Designing a minibinder against a DUF7683 domain

The target is a DUF7683 domain-containing protein from Burkholderiaceae, and the sequence used here may be just one domain of it. The binding site is a face of beta strands and neighbouring loops, where aromatic and other hydrophobic side chains lie among acidic ones.

Target sequence: MKAYQLHRYISVFEKNGDAHIRDIEFAVEPNLEFLQALFKQPRDNPMYDVGVIDVNIAEELAPYISERLELESFDYFLECDSV

The starting design is a 94-residue minibinder: SPDALAERALDRLERFVTSPEERERFAAFREGEEVREVIASYRETGDARDFEKDLRHLLLRFLKRVFGSTLDLSEKAPILNAALADVREAARAQ

Folding the sequences together gives this model.
């Protein structure tokens, strides 16, 4: 695999609709082991899959982002693009 | 091919579409302009990474549209991820 970098981010969708609103960039990039533990995934999972961000995950991600997640209004997903 | 990749993803999602209302919404989506536009963009650019991202976001919107009030995102995300496996592999190989 030829991966110069992966781009991880949080995508934001309307909770009561289907519109994609924006992406949130990590201010501090979480490492793979942290993400695996947070989403309860095995060590051999490269964390490319879409991850649903619930209240507990949002609390753990708070130090890594510059804005407050408003889960009552939006759905949030961890995503990973190949670059 | 882009059609084959998209079709496999949609076939995998179809297995979880059960009610008549869900089937109607799925059929409308499957034959819709949004899917054709994502495929057309890939044919033009050849960029499997953009295709994977575009299809992933389109399928997320689709899940919310098809399952609506019955949607449990924690339940459906593994289904979405499984549906995208071949497209994701193509993107990684590029």

Every structure and every statement about binding here comes from computation, not from experiment.

The binder meets the target with two helices. Helix 4 lies across the strands, reaching from the target's Asp81 past Phe13 to the loop holding Asp18. Helix 5 runs along the target's loop from Tyr48 to Val52. Each candidate makes one change to the binder and is compared with the parent sequence, meaning the best design so far.

The first candidate carries p.Lys64His in helix 4, and predicted affinity falls. The binder's Lys64 packs against the target's Phe13 and Asp18, hydrogen-bonds to the backbone of Glu14 and Gly17, and forms a salt bridge with Asp75. Histidine keeps the backbone bonds and still finds neighbours to pack against, but it leaves Asp18 and offers Asp75 only a hydrogen bond. Since histidine is mostly neutral, the missing charge is a likely cause.

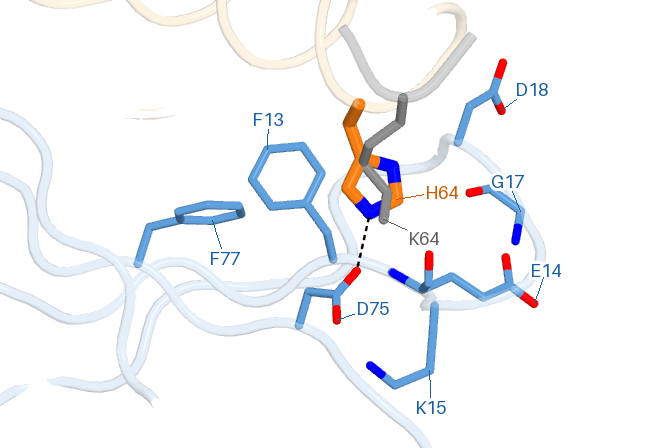
The change p.Lys64His near Phe13, Asp18 and Asp75, with the old side chain gray, the new one orange and the target's residues blue. The close-ups each come from a single predicted structure, whose polar contacts are dashed; the discussion ignores those that don't recur across predictions.

With p.Leu60Ala, also in helix 4, computed binding goes down sharply. The binder's Leu60 rests on the target's Phe13 and Phe77. The alanine version yields no reliable bound structure, so its contacts cannot be read. A methyl group is presumably too small to cover those rings.

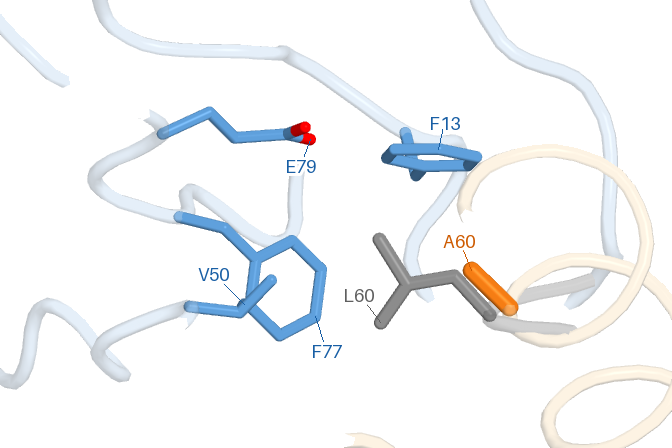
The change p.Leu60Ala beside the target's Phe13, Val50, Phe77 and Glu79.

The change p.Arg65Glu is predicted to be harmful. In the parent sequence, this helix 4 arginine forms a salt bridge with the target's Asp18. Glutamate still lies against Asp18, but now sets one negative charge beside another. Replacing attraction with repulsion probably explains the loss.

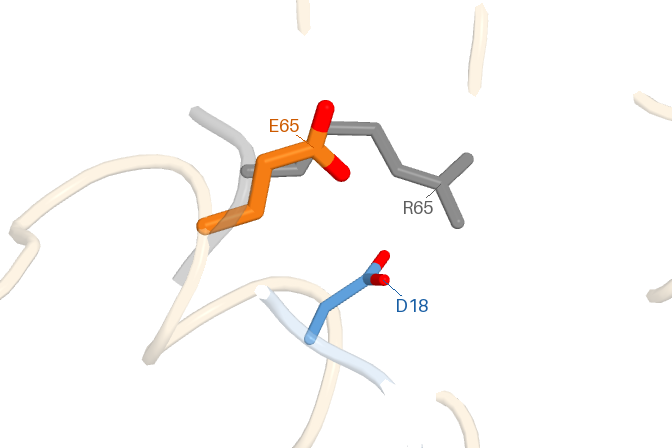
The change p.Arg65Glu next to the target's Asp18.

In helix 5, p.Arg92Glu leaves predicted affinity about the same. The arginine leans on the target's Tyr48, whereas glutamate only grazes Tyr48 and Met1. This charge reversal breaks no salt bridge, and the packing it gives up appears to be worth little.

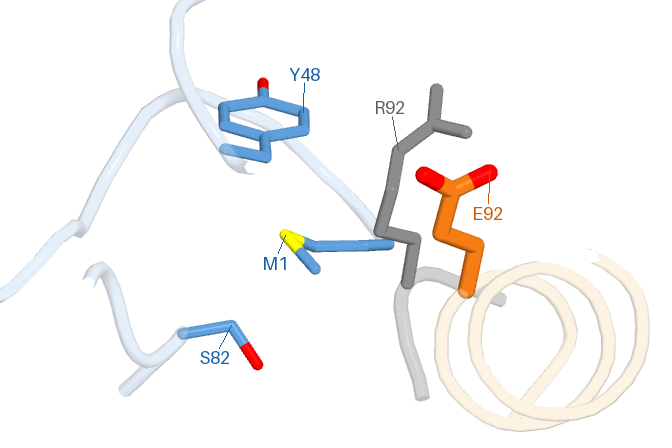
The change p.Arg92Glu with the target's Met1, Tyr48 and Ser82.

One turn back along helix 5, p.Arg88Tyr is expected to hurt. The binder's Arg88 pairs with the target's Asp49, while the uncharged tyrosine finds no lasting contact. The salt bridge between the binder's Lys53 and the target's Asp81 also disappears, so the cost may extend beyond the local ion pair.

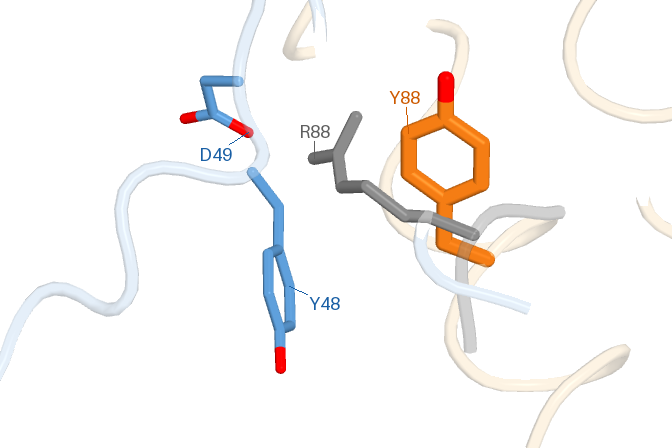
The change p.Arg88Tyr near the target's Tyr48 and Asp49.

The next candidate, p.Lys64Asn, is predicted to destabilize the complex severely. Asparagine is short and neutral, and it merely brushes the target's Phe13, Glu14, Asp18 and Asp75. Histidine at least preserves the backbone hydrogen bonds and some packing, and its penalty is smaller. Together, the two variants suggest that both the reach and the charge of lysine matter.

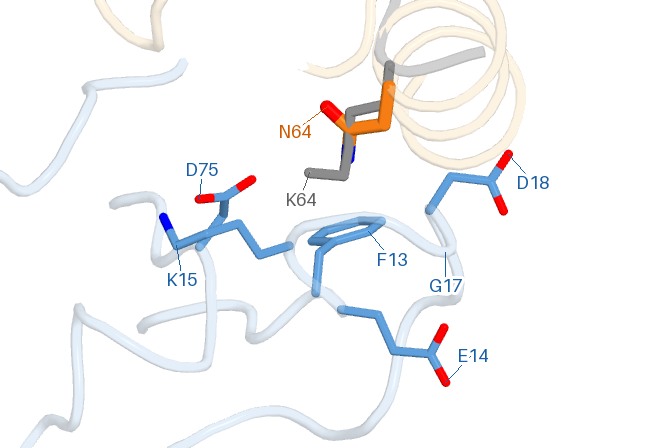
The change p.Lys64Asn among the target's Phe13, Glu14, Asp18 and Asp75.

When p.Arg56Leu is made in helix 4, predicted affinity falls steeply. The binder's Arg56 hydrogen-bonds to the target's Tyr9, packs on Val50 and forms salt bridges with Glu79 and Asp81. Leucine touches Val50 and Glu79 but can make none of the polar interactions. It probably leaves acidic groups partly covered without a compensating charge.

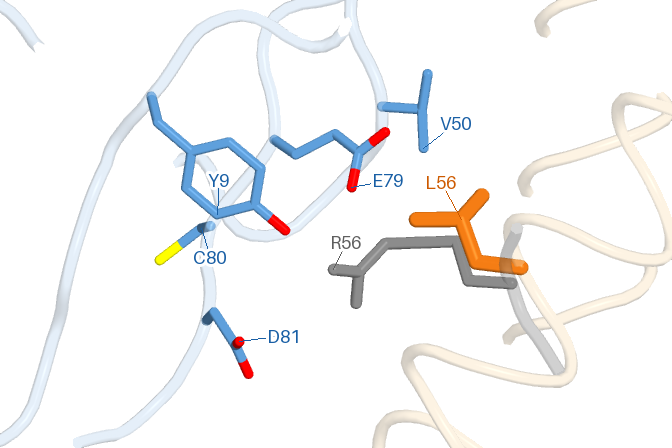
The change p.Arg56Leu with the target's Tyr9, Val50, Glu79 and Asp81.

Nearby, p.Lys53Met makes computed binding go down. Methionine resembles lysine in length and flexibility, and it still lies against the target's Asp81, but the salt bridge is gone. The binder's His57 also loses some packing. Because shape is roughly preserved, the comparison points to charge as the useful feature of Lys53.

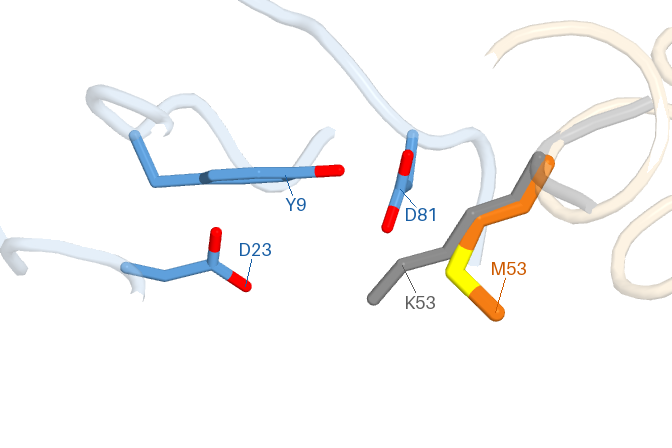
The change p.Lys53Met near the target's Tyr9, Asp23 and Asp81.

For p.Leu60Ile, predicted affinity rises. Isoleucine sits on the target's Phe13 and Phe77 just as leucine does, and the binder's Arg61 actually loses a hydrogen bond to the backbone of the target's Asp18. The contacts therefore do not explain the gain, though the different branching may fit the rings more snugly. This candidate becomes the parent sequence.

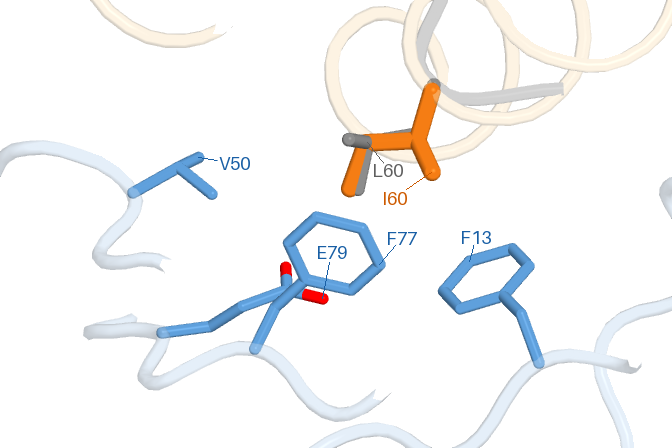
The change p.Leu60Ile beside the target's Phe13, Val50, Phe77 and Glu79.

On this new background, p.Arg88Tyr is predicted to be harmful. Here the binder's Arg88 packs on the target's Tyr48 and hydrogen-bonds to its backbone, in addition to pairing with Asp49. Tyrosine makes only glancing contact with Asp49. Other contacts shift in both directions, but the same outcome on two backgrounds supports a role for the salt bridge.

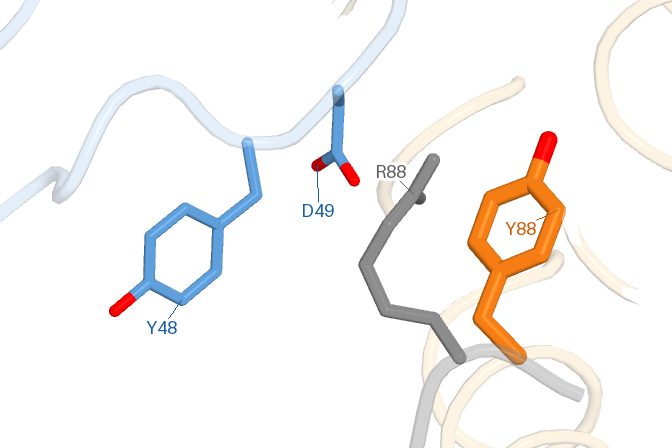
The change p.Arg88Tyr alongside the target's Tyr48 and Asp49.

In the middle of helix 4, p.His57Phe is predicted to stabilize the complex. The binder's histidine packs on the target's Phe13, His20 and Glu79 and hydrogen-bonds to Glu79. Phenylalanine gives up that bond, keeps the packing and extends it to Tyr9 and Ser11. The binder's Arg61 also regains its bond to the backbone of the target's Asp18. Broader coverage by a nonpolar ring seems to outweigh the lost polar contact, and Phe57 joins Ile60 in the parent sequence.

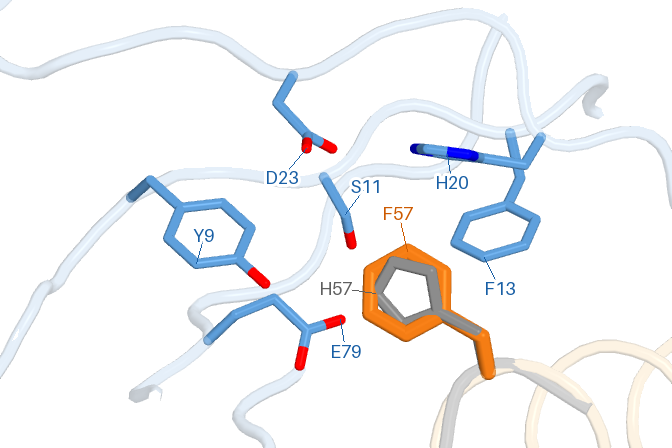
The change p.His57Phe with the target's Tyr9, Ser11, Phe13, His20 and Glu79.

The change p.Arg92Met is predicted to be harmless, though it brings no gain. Like arginine, methionine lies on the target's Tyr48, and it adds packing on Ser82 and a backbone hydrogen bond with Tyr4. With positive, negative and neutral side chains all faring alike, this position seems peripheral. The parent sequence keeps Arg92.

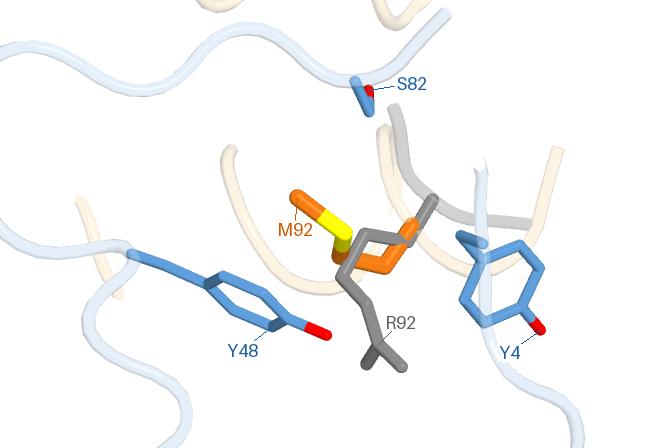
The change p.Arg92Met near the target's Tyr4, Tyr48 and Ser82.

Computed binding goes up with p.Ala77Val in helix 5. The binder's alanine hardly reaches the target's Val50 and Val52, while valine packs against both. Its extra methyl groups probably fill a small hydrophobic gap. Elsewhere, the binder's Lys64 gains packing on the target's Asp75 and loses its bond to the Gly17 backbone. The binder's Val77 is carried forward with Ile60 and Phe57.

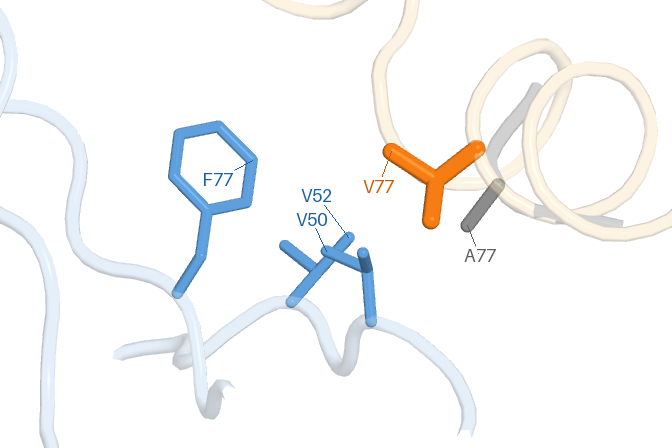
The change p.Ala77Val beside the target's Val50, Val52 and Phe77.

With p.Ser74Arg, also in helix 5, predicted affinity holds roughly steady, and the change is not kept. Neither serine nor arginine makes a persistent contact with the target. Adding positive charge apparently does little, even against an acidic site, unless it reaches a partner.

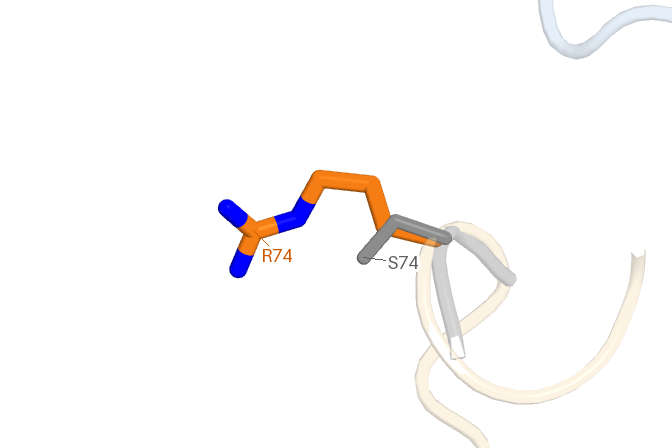
The change p.Ser74Arg, with no target residue close enough to be drawn.

The candidate with p.Phe57Val is predicted to destabilize the complex. Valine stays in touch with the target's Phe13 and His20 but loses the ring's contacts with Tyr9, Ser11 and Glu79. Being hydrophobic thus seems insufficient here, and the breadth of phenylalanine probably matters too. The binder keeps Phe57.

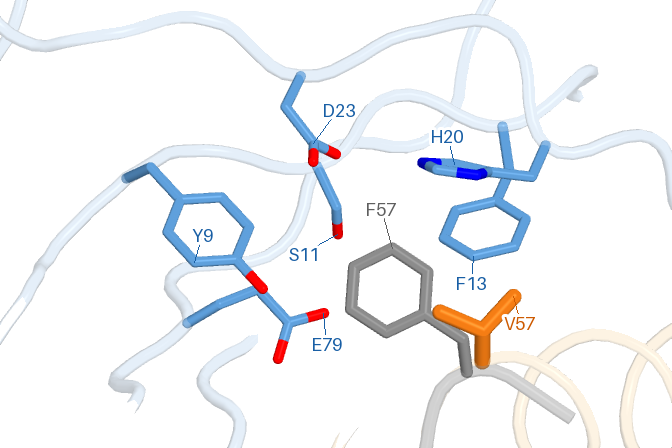
The change p.Phe57Val with the target's Tyr9, Ser11, Phe13, His20 and Glu79.

In helix 5, p.Ala82Glu leaves computed binding essentially unchanged. Neither side chain engages the target in a stable way, so the added negative charge probably stays too far from the acidic residues to be repelled. The parent sequence stands.

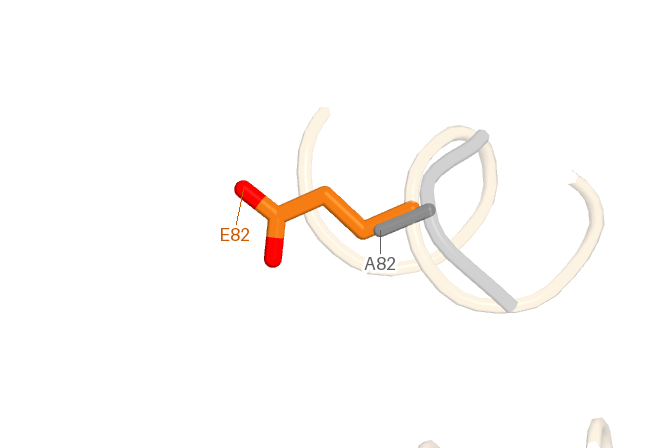
The change p.Ala82Glu, with no target residue near enough to appear.

The best design overall combines p.Leu60Ile, p.His57Phe and p.Ala77Val. Its predicted binding is far better than that of the starting design, and its interface is modelled with confidence.

Final sequence: SPDALAERALDRLERFVTSPEERERFAAFREGEEVREVIASYRETGDARDFEKDLRFLLIRFLKRVFGSTLDLSEKVPILNAALADVREAARAQ

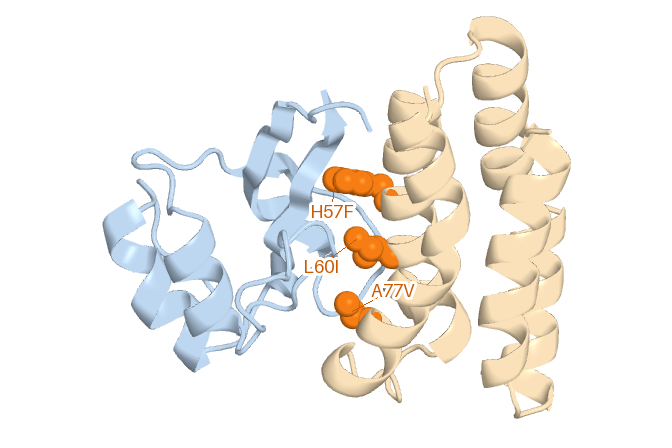
The whole final complex, with the target pale blue, the binder pale orange and the side chains that differ from the start shown as orange spheres.

For this target, the predictions favor a well-filled hydrophobic centre. Binder position 57 does best with a broad aromatic ring spanning the target's Tyr9, Phe13 and His20. Position 60 needs a sizeable aliphatic side chain over the target's Phe13 and Phe77, with isoleucine preferred to leucine. At position 77, valine reaches the target's Val50 and Val52 better than alanine does. The binder's Leu73, Leu80, Arg61 and Asn81 also make contacts, but their importance is untested.

Around that centre, the predictions favor long, positive side chains matched to the target's acids: the binder's Lys53 with Asp81, Arg56 with Glu79 and Asp81, Lys64 with Asp75, Arg65 with Asp18, and Arg88 with Asp49. Binder positions 74, 82 and 92 tolerate the changes tried but gain nothing from them. The changes to avoid are those that shrink the side chain at 57 or 60, place an acid beside the target's Asp18, or remove a paired positive charge, above all at 56 or 64.